# Antibody Fv variants against a Paenibacillus WYL domain-containing protein

Target, a WYL domain-containing protein from Paenibacillus: MPSLQSNLSKYIGMAVVIIYQDRNDRITKRQILIQSVTPTHVRATCLESGGPRLFKLHNILAHEPVIRNAG

Starting Fv, with heavy (HC) and light (LC) chains each numbered sequentially: VH: EVQLVESGGGVVQPGRSLRLSCAASGFTFSEYTMHWVRQAPGKGPEWVAVILVGGSKTHSADSVKGRFTISRDNSFNTLYLQMNSLGPEDTAVYYCARERDTYTSAGDPLALDFWGQGTLVTVSS VL: QSVLTQPPSVSGAPGQRVTISCTGSSSIIGDENIFHWYQQLPGRAPKLLIFDDSRRPSGVPDRFSGSKSGTSASLAITGLQTEDEAYYYCQSSDDDGERAVFGGGTKVTVL

All structures and outcomes here came from computational prediction, not from an assay.

## HC V50Y/HC G107D/LC N33D

Under HC V50Y/HC G107D/LC N33D, the predicted interface became stronger than that of the starting design, and all three mutations were carried forward. In CDR-H3, G107 had made no lasting contact, whereas D107 formed a salt bridge with target K56 and a backbone-to-backbone hydrogen bond with target L54. HC position 50 in CDR-H2 still only grazed target R23, and LC position 33 in CDR-L1 kept its backbone hydrogen bond to target R43.

Elsewhere, HC T104 gained contacts with target R30, E48 and S49, while LC E98 lost its salt bridge to target R23. An added carboxylate beside a lysine was a plausible source of the gain, but no mutation was tested alone.

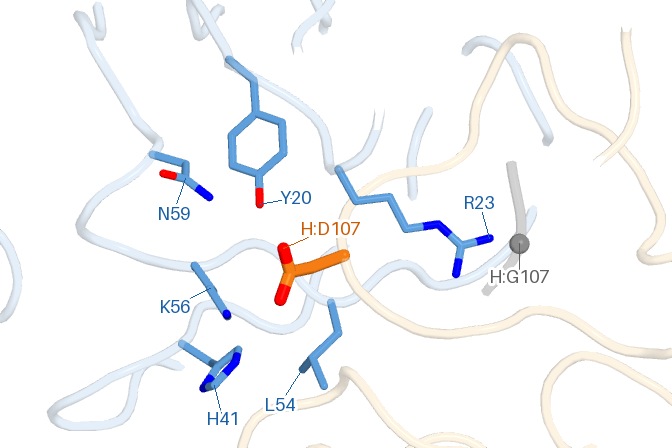
HC G107D near target Y20, R23, L54 and K56, with the old binder laid onto the new pose, the old side chain gray, the new one orange and target residues blue. Dashes in these pictures mark polar contacts in a single prediction; the text follows the consensus of the predictions, so the two can differ.

## HC L52Q

For HC L52Q, the affinity prediction was a decline from the best design so far, so leucine stayed. In CDR-H2, L52 had rested against target R23 and N24. Glutamine replaced that packing with a hydrogen bond to the R23 backbone. The polar bond apparently did not repay the lost nonpolar contact, perhaps because an amide is costly to remove from water.

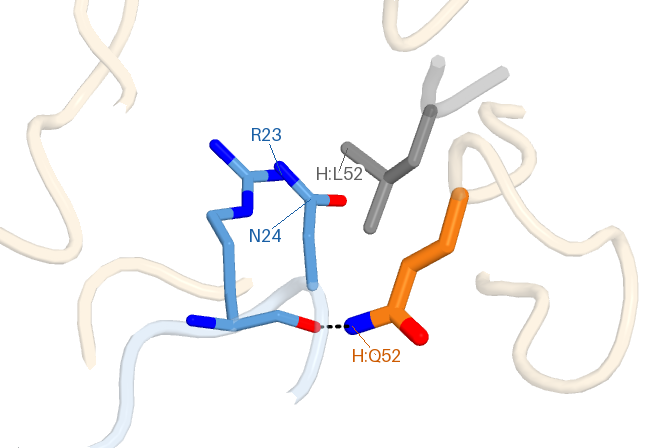
HC L52Q beside target R23 and N24.

## HC A106R/LC E98P

When introduced into this binder, HC A106R/LC E98P severely impaired predicted binding, and the pair was dropped. A106 in CDR-H3 had sat against target F55 and shared a backbone hydrogen bond with target R23. Arginine kept neither and only brushed target R30, S49 and R53. In CDR-L3, proline removed the E98 salt bridge to target K56. A long cation among target arginines and the loss of a charge pair were both credible causes.

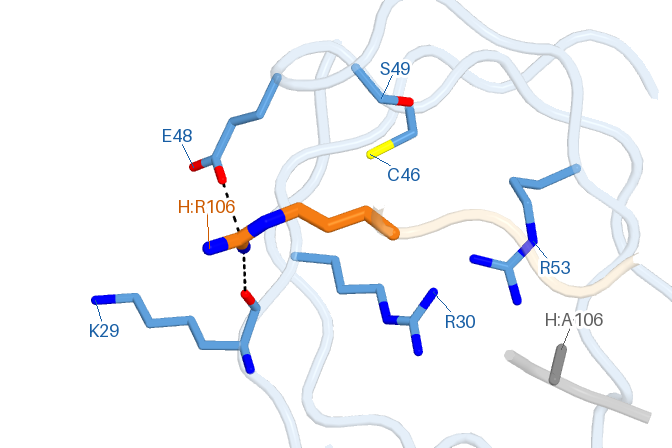
HC A106R near target R30, E48, S49 and R53, with the old binder laid onto the new pose.

## HC E99L/HC T102G/HC D107S

In brief, the prediction for HC E99L/HC T102G/HC D107S was far worse, and the variant was discarded. All three sites lay in CDR-H3. E99 had paired with target R23 and D107 with target K56, while T102 had only skimmed target R26. The variant could not be placed reliably on the target, so its contacts were unknown. Removing both carboxylates may have unanchored the loop, and glycine may have loosened it further.

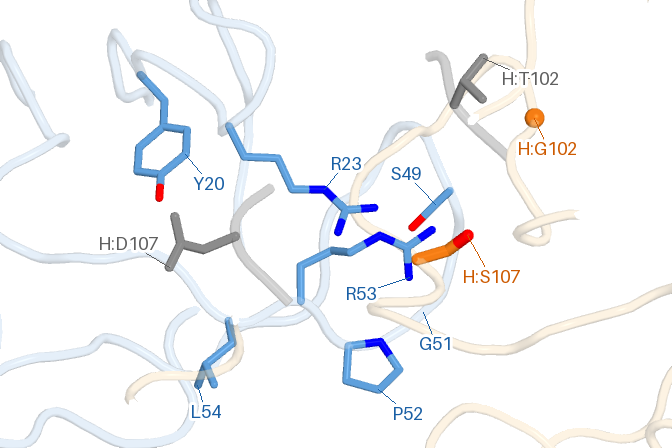
HC D107S and HC T102G near target Y20, R23, R53 and L54, with the variant laid onto the earlier design's pose.

## LC I34L

Carrying LC I34L, the binder formed a much weaker modelled interaction than the best design so far, and isoleucine was retained. I34 in CDR-L1 had lain against target P52 and R53, but leucine held only P52. HC A106 also lost its contacts with target R23 and F55. Since the two residues are isomers, shape probably mattered more than hydrophobicity, with the beta branch of isoleucine fitting this stretch of target strand.

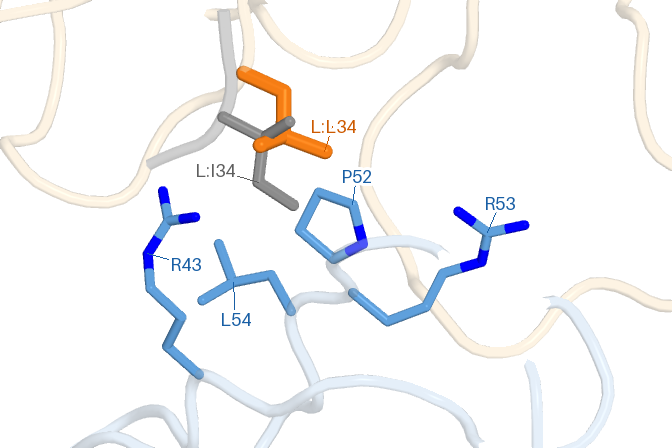
LC I34L beside target R43, P52, R53 and L54.

## HC R100K/LC E32P

Under HC R100K/LC E32P, the predicted interface was neither stronger nor weaker, and the pair was not adopted. R100 in CDR-H3 had stood near the like charge of target R53, and lysine made no regular contact. In CDR-L1, proline gave up E32's packing against target T38, R43 and L54 and its backbone hydrogen bond to R43. Neighboring LC D33 gained a salt bridge to target R43. That bridge and reduced repulsion may have offset the losses, or glutamate may have contributed little.

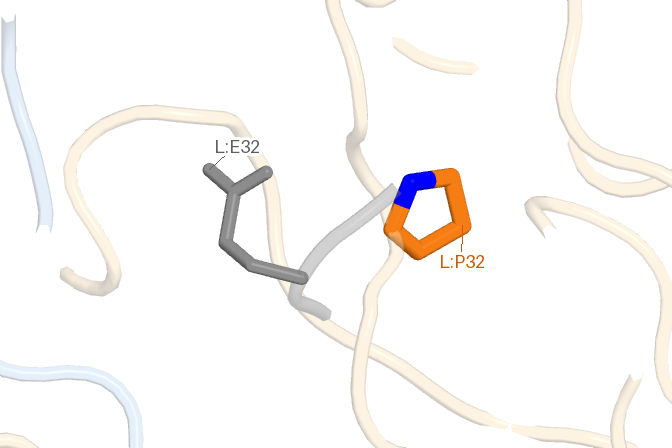
LC E32P, with the old binder laid onto the new pose and no target residue near enough to be drawn.

## LC D52G

The affinity prediction for LC D52G was a steep decline from the best design so far, so aspartate stayed. D52 in CDR-L2 had lain against target P52 and formed a salt bridge with target R53. Glycine did neither. New contacts elsewhere, including a salt bridge from HC D101 to target R26, did not rescue the variant. This single mutation suggested that the carboxylate at R53 was a major anchor, though added backbone flexibility could also have hurt.

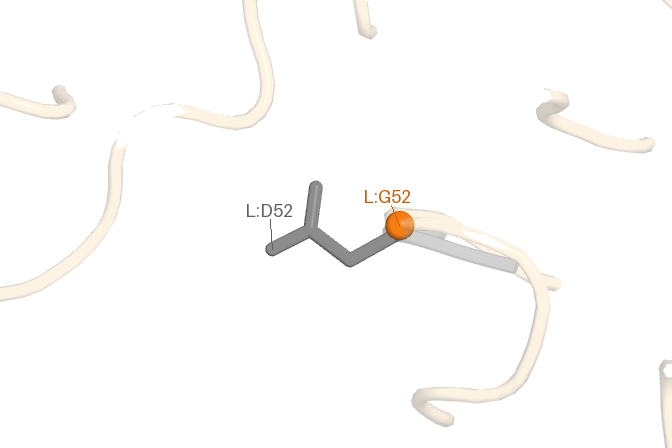
LC D52G, with the old binder laid onto the new pose and no target residue within drawing range.

## HC D108Y

Introducing HC D108Y impaired predicted binding, and it was not kept. D108 in CDR-H3 had touched target L54 and hydrogen-bonded to its backbone. Tyrosine preserved both interactions, added packing against target R53 and made a backbone hydrogen bond to target R23. However, HC A106 lost its hold on target R23 and F55. The local contacts did not explain the decline; a shifted loop or the missing negative charge might have.

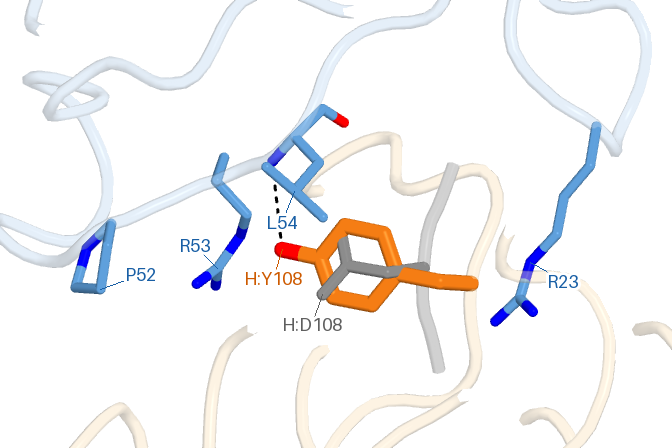
HC D108Y beside target R23, P52, R53 and L54.

## HC T102L/HC D107G

In a word, the prediction for HC T102L/HC D107G was worse, and both CDR-H3 mutations were dropped. Position 102 went from grazing target R26 to resting against target R53. Glycine at 107 lost the salt bridge to target K56 and the backbone bond to target L54, which it now hardly reached. The result again pointed toward aspartate at 107, although both variants that removed it had also changed T102.

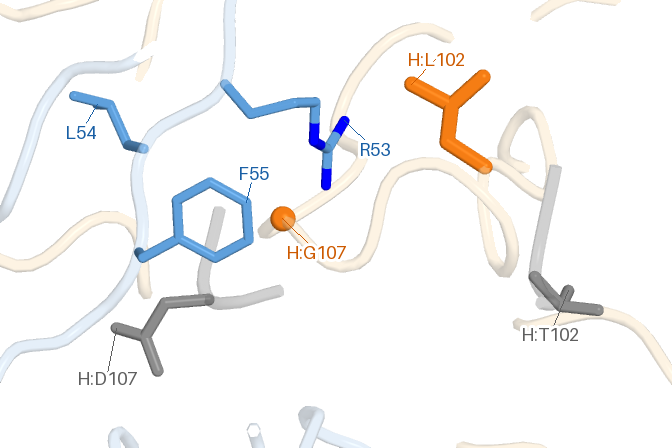
HC D107G and HC T102L near target R53, L54 and F55, with the old binder laid onto the new pose.

## HC D108A

With HC D108A, the binder's modelled interaction was weaker than that of the best design so far, and aspartate remained. Alanine lost the hydrogen bond and packing at target L54, leaving only a glancing contact with target R53. As with tyrosine, the backbone bond between HC A106 and target R23 disappeared. That both a larger and a smaller neutral residue fell short suggested that aspartate supplied useful charge, held CDR-H3 in shape, or both.

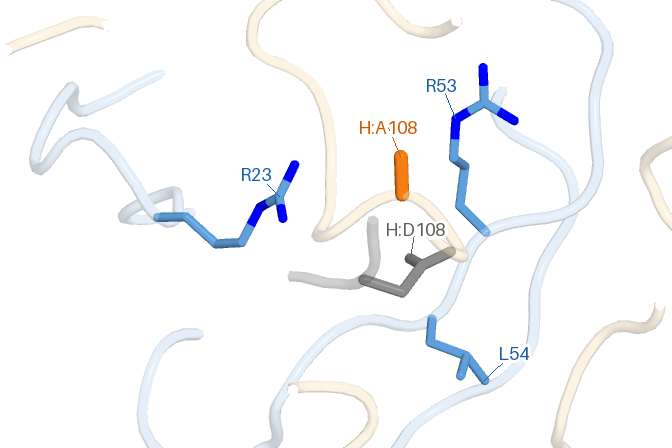
HC D108A beside target R23, R53 and L54.

## HC K57Q/HC A106L/LC R55T

Under HC K57Q/HC A106L/LC R55T, the predicted interface became far weaker, and the variant was set aside. K57 in CDR-H2 had formed a salt bridge with target D25 and a hydrogen bond to the target R23 backbone; glutamine merely brushed them. Leucine at 106 in CDR-H3 traded the contacts with target R23 and F55 for packing against target R53. In CDR-L2, threonine lost R55's hydrogen bonds to the backbone of target S49 and G50. Any of these could have been responsible, although both enlargements of A106 had now displaced it from target F55.

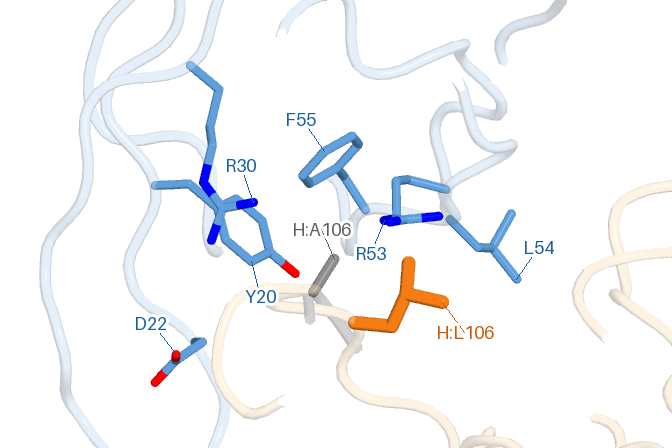
HC A106L near target Y20, R30, R53 and F55.

## HC T104Y/LC D53E

For HC T104Y/LC D53E, the affinity prediction was an improvement over the best design so far, and both mutations were carried forward. Tyrosine in CDR-H3 kept the backbone hydrogen bonds to target R30 and R53 and the packing against target E48. It gave up threonine's contact with target S49 and side-chain bond to target R53, but now lay against target R30. In CDR-L2, glutamate preserved aspartate's salt bridge to target R43. Aromatic rings pair well with arginine, making tyrosine a plausible contributor, but the longer acid might also have helped.

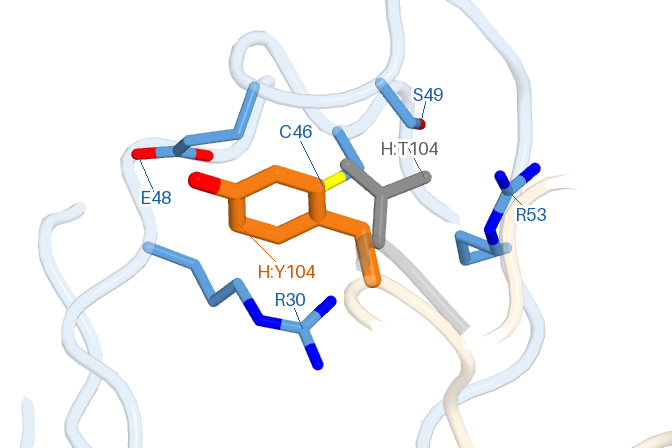
HC T104Y beside target R30, E48, S49 and R53.

## HC T33P/HC L110G/LC D52E

Once introduced, HC T33P/HC L110G/LC D52E impaired predicted binding, so none was retained. Proline in CDR-H1 lost T33's faint contact with target N24. Glycine in CDR-H3 removed L110's packing against target R53 and only grazed target R23. In CDR-L2, E52 kept both the contact with target P52 and the salt bridge to target R53. Losing the leucine was the most visible cost, but backbone changes or the longer acid could not be excluded.

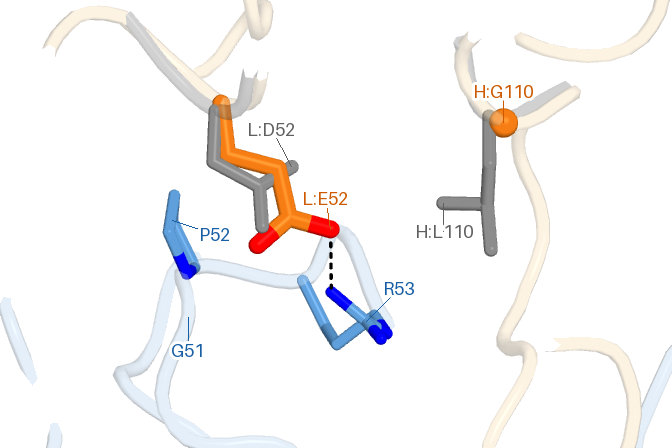
LC D52E and HC L110G near target G51, P52 and R53.

## LC E32L

Summed up in a word, the prediction for LC E32L was better, and it was carried forward. Leucine in CDR-L1 kept glutamate's packing against target T38, R43 and L54 and the backbone hydrogen bond to R43, and extended the packing to target H41 and V42. E32 had formed no salt bridge despite its proximity to target R43, so the site apparently rewarded nonpolar coverage more than charge. This fitted the earlier proline variant, which had lost the charge at no net cost but gained no packing at this site.

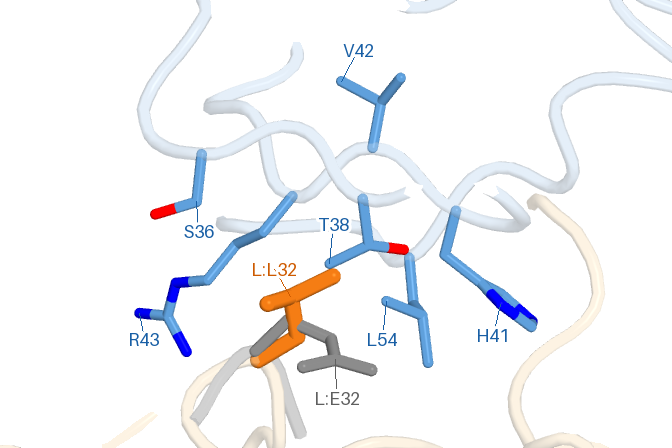
LC E32L among target T38, H41, V42, R43 and L54.

## HC E99D

Carrying HC E99D, the binder formed a weaker modelled interaction than the best design so far, and glutamate stayed. E99 in CDR-H3 had formed a salt bridge with target R23, whereas aspartate made no lasting contact. HC Y103 and Y104 also lost their packing against target T28. The charge was unchanged, so the shorter side chain probably could not reach the arginine. This agreed with the earlier leucine variant, which also lacked the means to form that bridge.

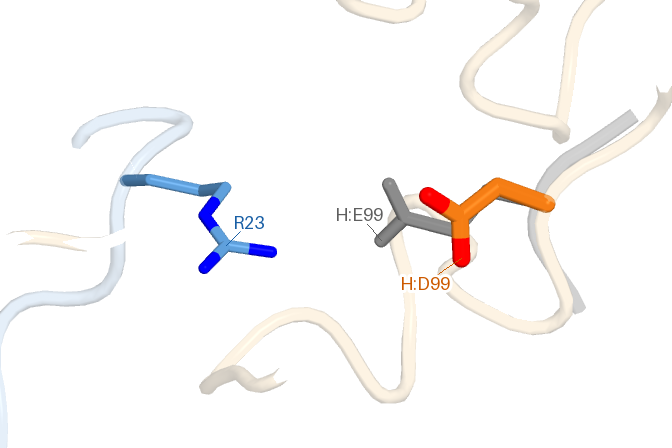
HC E99D beside target R23.

## The final design

The best design overall carried HC V50Y/HC T104Y/HC G107D/LC E32L/LC N33D/LC D53E. Its predicted binding was far better than that of the starting design, and its interface was modelled with confidence.

Final sequence: VH: EVQLVESGGGVVQPGRSLRLSCAASGFTFSEYTMHWVRQAPGKGPEWVAYILVGGSKTHSADSVKGRFTISRDNSFNTLYLQMNSLGPEDTAVYYCARERDTYYSADDPLALDFWGQGTLVTVSS VL: QSVLTQPPSVSGAPGQRVTISCTGSSSIIGDLDIFHWYQQLPGRAPKLLIFDESRRPSGVPDRFSGSKSGTSASLAITGLQTEDEAYYYCQSSDDDGERAVFGGGTKVTVL

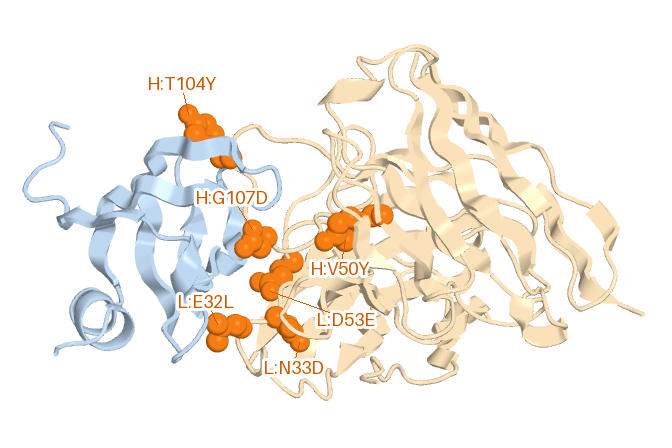
The whole final complex, with the target pale blue, the binder pale orange and the side chains that differ from the start as orange spheres.

## What the predictions favored for this target

The predictions favored well-placed acids against the target's basic residues. Single mutations supported LC D52 at target R53, the full length of HC E99 at target R23, and HC D108 at the target L54 backbone. HC D107 and LC E98 near target K56, and LC E53 at target R43, were supported only by combined mutations. D107's contacts also shifted: it ended up lying against target K56 and hydrogen-bonding to target Y20, N59 and the R23 backbone.

They also favored closely fitted nonpolar side chains: leucine at LC 32 over target T38, H41, V42, R43 and L54, isoleucine at LC 34 against target P52 and R53, and leucine at HC 52 against target R23. Less certain were tyrosine at HC 104 against target R30, a small residue at HC 106 beside target F55, leucine at HC 110 against target R53, and the basic HC K57 and LC R55 at target D25 and the S49–G50 backbone.

The changes to avoid, by these predictions, were removing or shortening an anchoring acid, trading fitted packing for a polar bond, and probably adding bulk at HC 106. Conservative substitutions were not reliably safe, as LC I34L and HC E99D showed, and extra contacts did not guarantee stronger predicted binding, as HC D108Y showed.